The target is a bacterial protein-tyrosine-phosphatase, an enzyme that removes phosphate from tyrosine. The site is a stretch of loops bordered by helices, mixing exposed backbone with hydrophobic and charged side chains.

Target sequence: MKRVLFVCHGNICRSPMAACVLRHLAREKGVEEDALRIDSAATSADELGSPIYPPARRTLEAHGVASDAHRATRLTAKDYDRYDYLLGMDGYNIGNMGRILGKDPQGKVHRLLDFTHNPRDIDDPWYTDDFETTFRDVSEGCEALLAQMGF

Starting minibinder, 92 residues: MSEIEIEEVKVEKPPKHNWYPIYLLDKKGKRVIRIDLEVLEKYEDGSIKAEVSVAVFDEDGDEPPEAVSEEEAKKIIEKYKDKIAKELKKVL

Here is the predicted structure of the unmutated complex.
């Protein structure tokens, strides 16, 4: 079993979108449900308990990706041992994850797009209002991540 | 839910326009139910068209609450609709 935690600032846009997309792509590839565990969390308490932001949900649905019954939760230090991949969306997420998780002796912490041929940040659609670009970016990263995990 | 009485409905400051986090609290101020309401249309008679999602807290009121089924959400909304509408009108 591979265990993946997507992380962003609020856990209402980028990280839950990435979780939905990875789950969708895994199902398309016939990955068994017990082979892959996918969750998401926030580096902040700003949006705890909130569902996926409705524009993000609508963007997922417009692309045929099922949104889940997500409620924003916060990353904790205990999550380091609970996951094999802890994946931020941008450099600010990585910095904040370091403050929460501490040292990364097993090399589990990455930006999602670091797995691609074009490593970069995924911009926060809360501020850009560009959910299509976010969808494309998380999809690109999730495709690369599945290949990295051997699926 | 019949064993826990809702005493207060608190509409929080929206994080974006037209999205209203709503907390249903017991008499001790403990969070029992969270409703997220997105206003799609406002009518001149004061009624609204909205989408809602509903989640229920555990005994301690700890985040995050757990999302409920669409069927259970409708029952919760119907049970508390008058209290919710009353408080929501104050901010719309």
């Amino acid at each position: 079993m591979k265990r993946v935690l997507f992380v962003c600032h609020g856990n209402i846009c980028r990280s839950p979108m990435a979780a939905c997309v990875l789950r969708h792509l895994a199902r398309e590839k016939g990955v068994e449900e017990d082979a892959l565990r996918i969750d998401s969390a926030a580096t902040s308490a700003d949006e705890l308990g909130s569902p996926i932001y409705p524009p993000a949900r609508r963007t997922l649905e417009a692309h045929g990706v099922a949104s889940d019954a997500h409620r924003a939760t916060r990353l904790t230090a205990k999550d380091y041992d609970r996951y094999d991949y802890l994946l931020g969306m941008d450099g600010y997420n990585i910095g904040n994850m370091g403050r929460i998780l501490g040292k990364d002796p097993q090399g589990k912490v990455h930006r999602l797009l670091d797995f691609t041929h074009n490593p970069r940040d995924i911009d926060d659609p809360w501020y850009t209002d560009d959910f299509e670009t976010t969808f494309r970016d998380v999809s690109e990263g999730c495709e690369a991540l599945l290949a990295q995990m051997g699926f | 839910m019949s064993e826990i009485e809702i005493e207060e409905v608190k509409v929080e400051k929206p994080p974006k326009h037209n999205w209203y986090p709503i907390y249903l609290l017991d008499k001790k101020g403990k969070r029992v139910i969270r409703i997220d309401l997105e206003v799609l249309e406002k009518y001149e008679d004061g009624s609204i068209k909205a989408e809602v999602s509903v989640a229920v807290f555990d005994e301690d009121g700890d985040e995050p609450p757990e999302a409920v089924s669409e069927e259970e959400a409708k029952k919760i909304i119907e049970k508390y609709k008058d209290k919710i509408a009353k408080e929501l009108k104050k901010v719309l």

All structures and outcomes here are computed predictions about the interface, not measurements. Each variant is built from and compared with the parent sequence, meaning the best design so far.

## Positions 55 and 63

Would A55->M/E63->L leave binding unaffected? No, predicted binding falls sharply.

In the parent, A55 rests against target R71 and E63 against target L48. The variant cannot be placed reliably on the target, so contacts cannot tell us which edit matters.

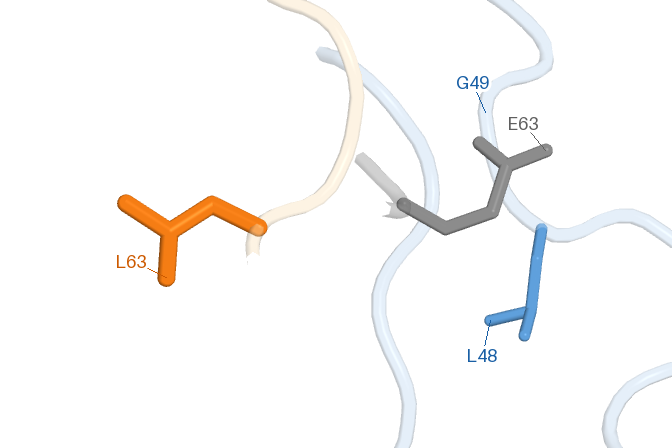
E63->L near target L48 and G49, overlaid on the parent's pose, with the old side chain gray, the new one orange and target residues blue. In every panel, a dashed line is a polar contact in that particular model; the text counts only contacts that most of the models share.

## Positions 53 and 61

Does S53->Q/G61->S make binding tighter, looser or the same? Much tighter, the prediction says, and this becomes the parent sequence.

Position 53 trades a hydrogen bond to target R71 for packing against target P51. Position 61, previously unengaged, bonds to target R74 through its backbone. The pose also shifts, bringing binder K13 against target W126 and letting binder Y23 bond to the backbone of target L48, so the gain may be spread widely.

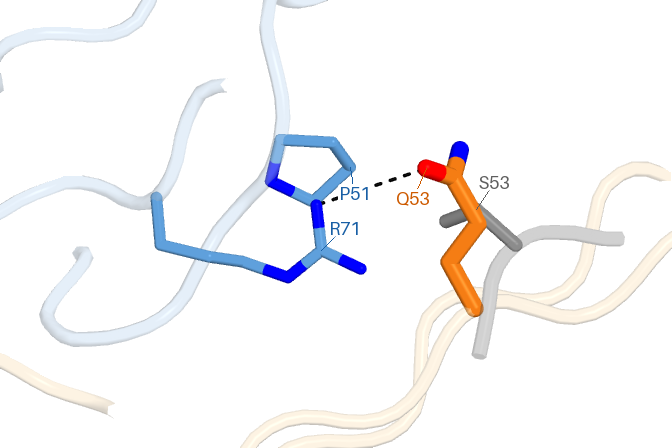
S53->Q with target P51 and R71.

## Positions 13 and 57

Is there any benefit from K13->A/F57->R? None: the pair is a major predicted liability.

Alanine cannot reproduce K13's salt bridge to target E47, and arginine puts a charge where F57 lay against hydrophobic target L48. Either could explain why no dependable pose emerges.

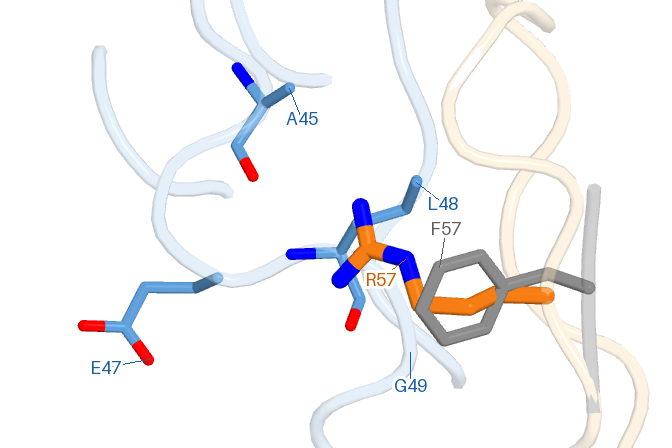
F57->R near target L48 and G49, overlaid on the parent's pose.

## Positions 31 and 65

What's the verdict on R31->H/P65->M? Unfavorable, with far weaker predicted binding.

The parent's R31 bonds to the backbone of target A45, while P65 nestles among target L48, G49, A72 and T73. Histidine may lack the reach and methionine the compact shape, but the variant's placement is too uncertain to say.

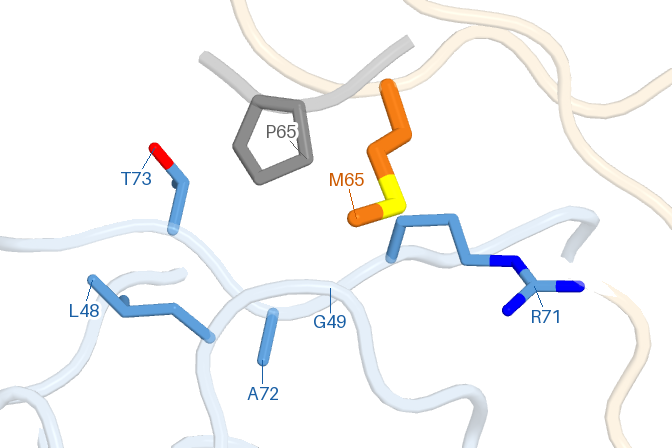
P65->M with target L48, G49, A72 and T73.

## Positions 12 and 36

Suppose E12->L/D36->S is introduced: is binding predicted to drop? No, it is predicted to rise, and both edits carry forward.

Position 12 has no lasting target contact either way, and strand position 36 keeps touching target P51. Binder E38 gains packing against target P54. Shedding negative charge might help, but the contacts offer little explanation.

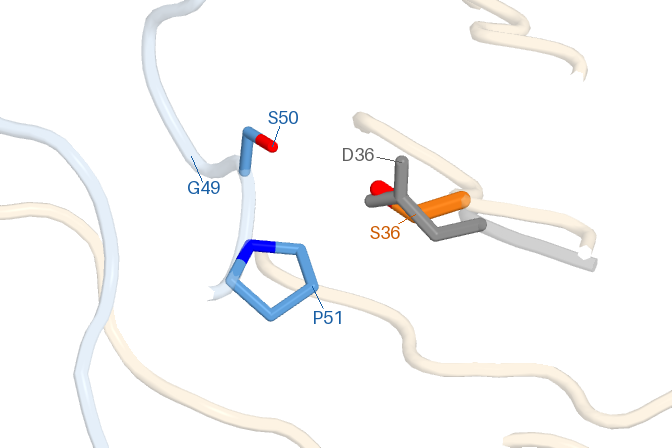
D36->S with target G49, S50 and P51.

## Positions 14 and 17

Would P14->Y/H17->K leave binding unchanged? No, predicted binding improves, making this the parent sequence.

Where P14 made no stable contact, tyrosine hydrogen-bonds to target E47 and leans on target W126. In the same loop, position 17 leaves target Y53 and P55 to lie against W126 and bond to its backbone, taking over from binder K16. Both new side chains pair a nonpolar body with a polar tip, which plausibly suits this mixed patch.

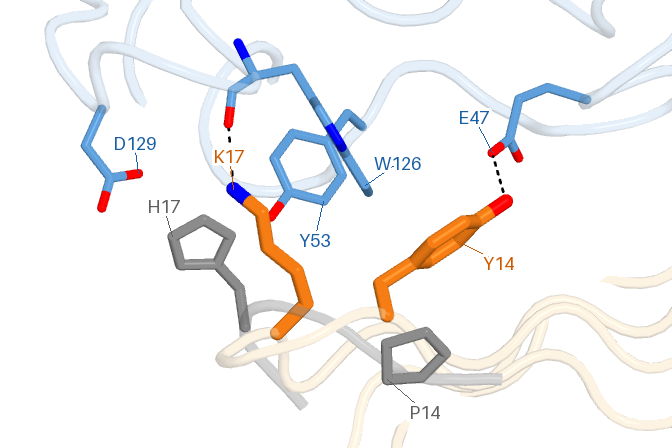
P14->Y/H17->K near target E47, Y53 and W126, with the old binder overlaid on the new pose.

## Positions 17 and 19

Is binding tighter, looser or the same with K17->E/W19->L? Looser, as modelled.

E17 forms a salt bridge with target R58 but abandons target W126. The smaller L19 keeps target Y53 and P54 while losing P51 and W126. Reduced coverage of this hydrophobic surface is a likely cost.

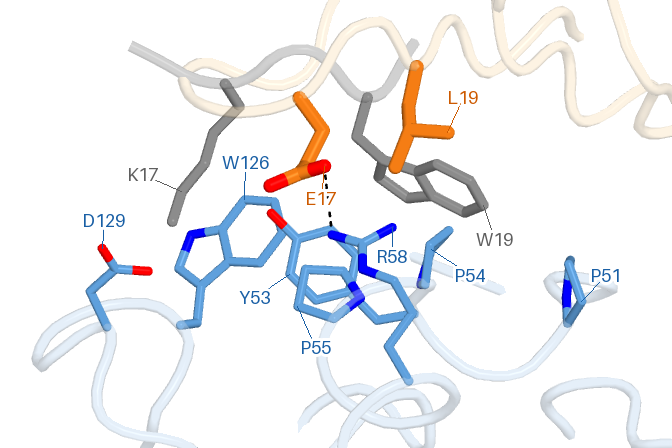
K17->E/W19->L with target P51, Y53, R58 and W126.

## Positions 21 and 57

Does P21->A/F57->M bring any benefit? No real benefit or harm is predicted, so the parent sequence stays.

Binder P21 only grazes target E47, leaving little to lose. Methionine covers target L48 as phenylalanine did, suggesting that position 57 can do without an aromatic ring.

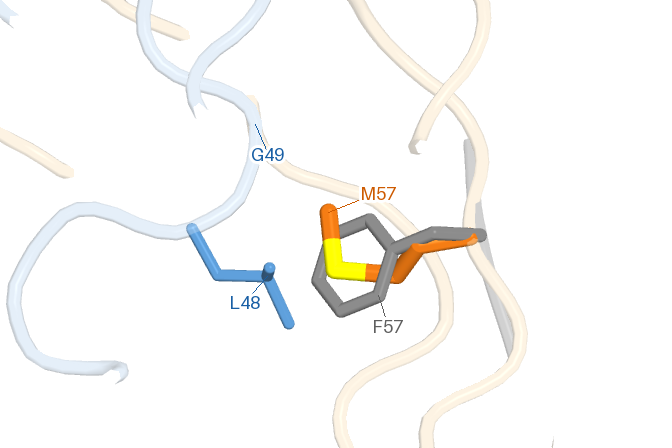
F57->M with target L48 and G49.

## Positions 23 and 60

What's the verdict on Y23->F/D60->H? Indifferent: predicted binding hardly moves, and neither edit is kept.

Without its hydroxyl, position 23 loses hydrogen bonds to the backbone of target D46 and L48. Position 60 stays unengaged. Those bonds may be dispensable, or offset by new packing, such as binder R34 against target E47.

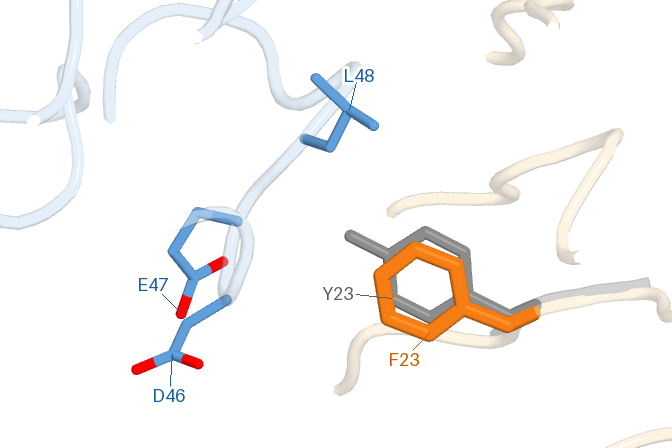
Y23->F with target D46, E47 and L48.

## Positions 14 and 31

If Y14->R/R31->K is introduced, should binding drop? Yes, it is predicted to drop.

R14 makes a salt bridge with target E47 but gives up tyrosine's contact with target W126. The shorter K31 loses the bond to target A45's backbone. Positive charge alone seems not to replace what the parent offers.

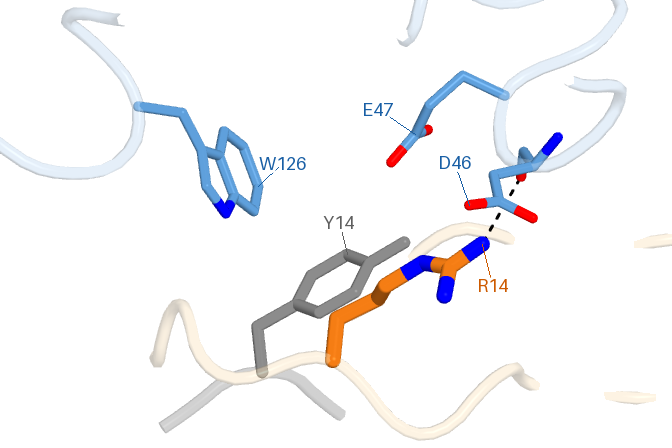
Y14->R with target D46, E47 and W126.

## Positions 55 and 64

Would binding be unaffected by A55->L/P64->I? No, computed binding weakens greatly.

L55 still touches target G49 and R71, and I64 packs against target R71 and T73. However, binder P65 comes away from target L48, G49 and A72. The added bulk may pry that proline from its seat.

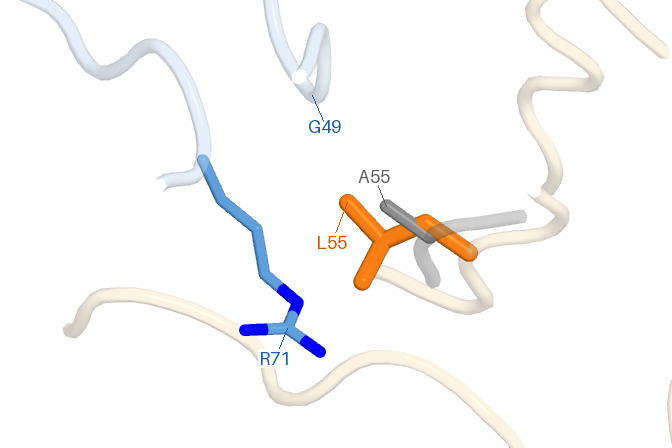
A55->L with target G49 and R71.

## Positions 17 and 38

Does K17->E/E38->P tighten binding, loosen it or leave it alone? It is predicted to loosen it.

E17 again leaves target W126 and pairs with target R58, while position 38 loses its own salt bridge to that arginine. Binder W19 also slips off W126. Proline, lacking a backbone NH, may additionally disturb the strand.

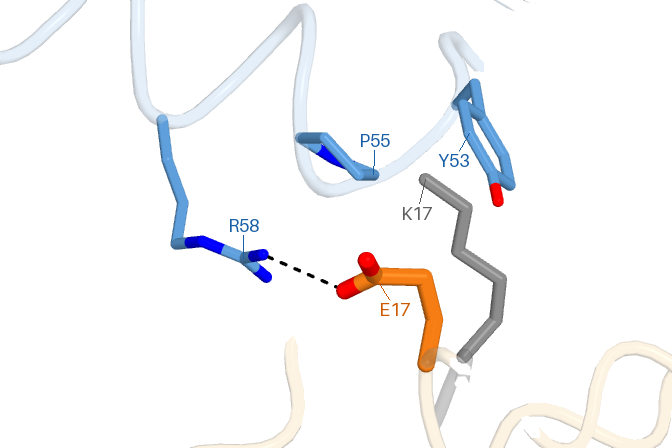
K17->E near target Y53, P55 and R58, with the old binder overlaid on the new pose.

## Positions 17 and 23

Is anything gained from K17->H/Y23->E? No, the pair is a predicted liability.

H17 touches target Y53 and P55 and bonds to target D129, but both it and binder W19 lose target W126. E23 merely brushes target D46, and its charge may be unwelcome beside that acidic residue.

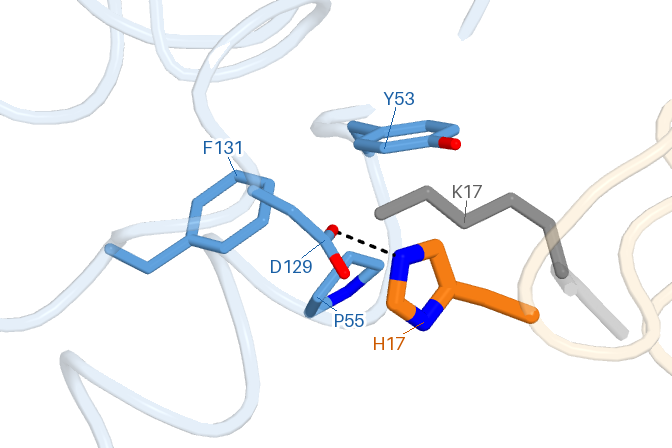
K17->H near target Y53, P55 and D129, with the old binder overlaid on the new pose.

## Positions 17 and 31

How does K17->E/R31->E fare? Unfavorably, with much weaker predicted binding.

In the parent, these side chains bond to the backbone of target W126 and A45, respectively. Glutamate cannot donate such hydrogen bonds, which may be why the variant finds no convincing pose.

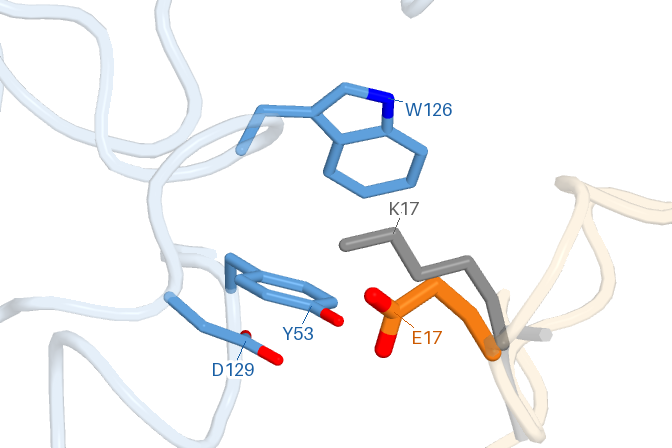
K17->E near target Y53, W126 and D129, overlaid on the parent's pose.

## Positions 36 and 65

With S36->F/P65->A, is binding expected to drop? Yes, a steep drop is predicted.

F36 spreads across target G49, S50 and P51, but A65 retains almost none of proline's packing. Binder Y23 and R31 also lose their bonds to target L48 and A45. Broader contact at one spot apparently fails to cover the losses elsewhere.

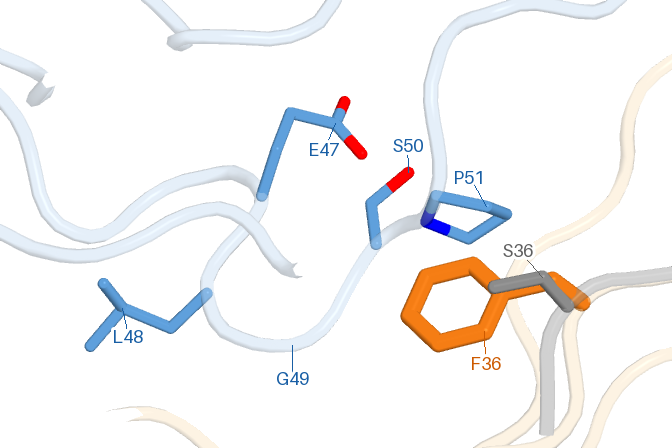
S36->F with target G49, S50 and P51.

## Positions 19 and 34

Would W19->F/R34->L leave binding as it is? No, modelled binding is far weaker.

The smaller ring of F19 misses target P51 and W126. L34 still lies against target G49 and S50, but cannot make arginine's salt bridge to E47 or its hydrogen bonds to E47 and S50. Either loss could be responsible.

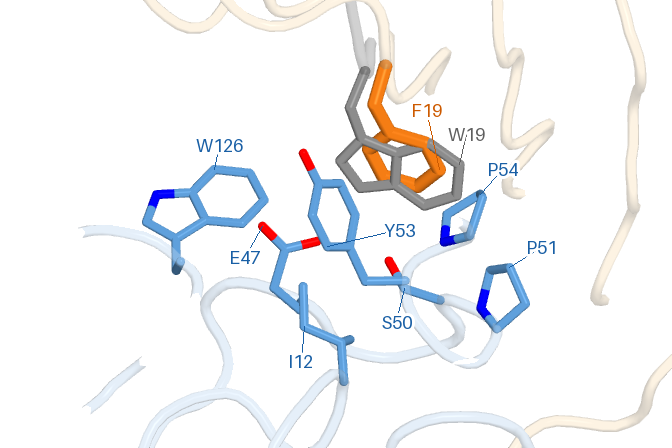
W19->F with target P51, Y53, P54 and W126.

## Positions 31 and 53

Is R31->M/Q53->E tighter, looser or the same? Looser, by prediction.

E53 gains a salt bridge to target R71. Meanwhile, nonpolar M31 loses the bond to target A45, and binder P65 drifts from target L48 and A72. Those losses appear to outweigh the new charge pair.

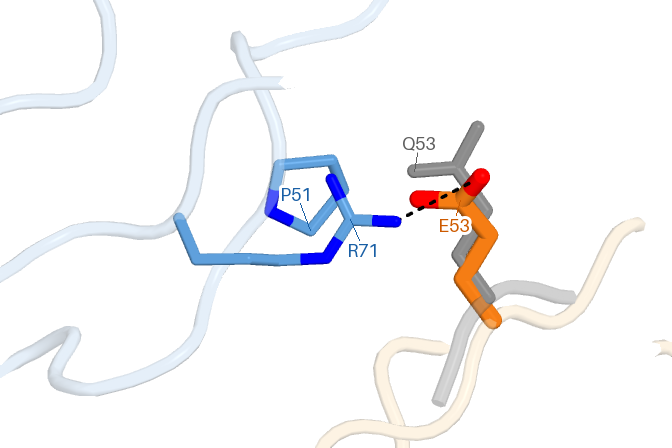
Q53->E with target P51 and R71.

## What this target wants

The best design carries S53->Q/G61->S, E12->L/D36->S and P14->Y/H17->K. It has a confidently modelled interface and far better predicted binding than the start.

Final sequence: MSEIEIEEVKVLKYPKKNWYPIYLLDKKGKRVIRISLEVLEKYEDGSIKAEVQVAVFDEDSDEPPEAVSEEEAKKIIEKYKDKIAKELKKVL

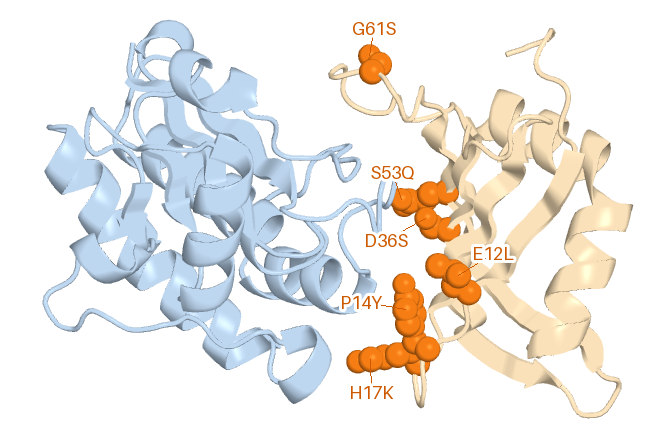
The final complex, with the target pale blue, the binder pale orange and side chains that differ from the start as orange spheres.

Because the edits come in pairs, lessons about single positions are inferences. The predictions favor surrounding target W126 with aromatic Y14, long, positively charged K17 and broad W19, which also spans target P51, Y53 and P54. They favor long hydrogen-bond donors, binder R31 and R34, along the target's acidic loop from A45 to S50.

Near target G49 and P51, compact binder residues S36, A55 and P65 are preferred, alongside neutral Q53. Binder position 57 accepts phenylalanine or methionine against target L48, and position 23 seems able to spare its hydroxyl. Acidic binder residues E38, E51 and D62 pair with target R58, R57 and K78.

The predictions disfavor adding bulk at binder positions 36 and 55, shrinking W19, replacing P65 or either arginine at 31 and 34, and making position 17 acidic. A new salt bridge looks like a poor trade when it comes at the cost of packing on target W126 or a hold on the target's backbone.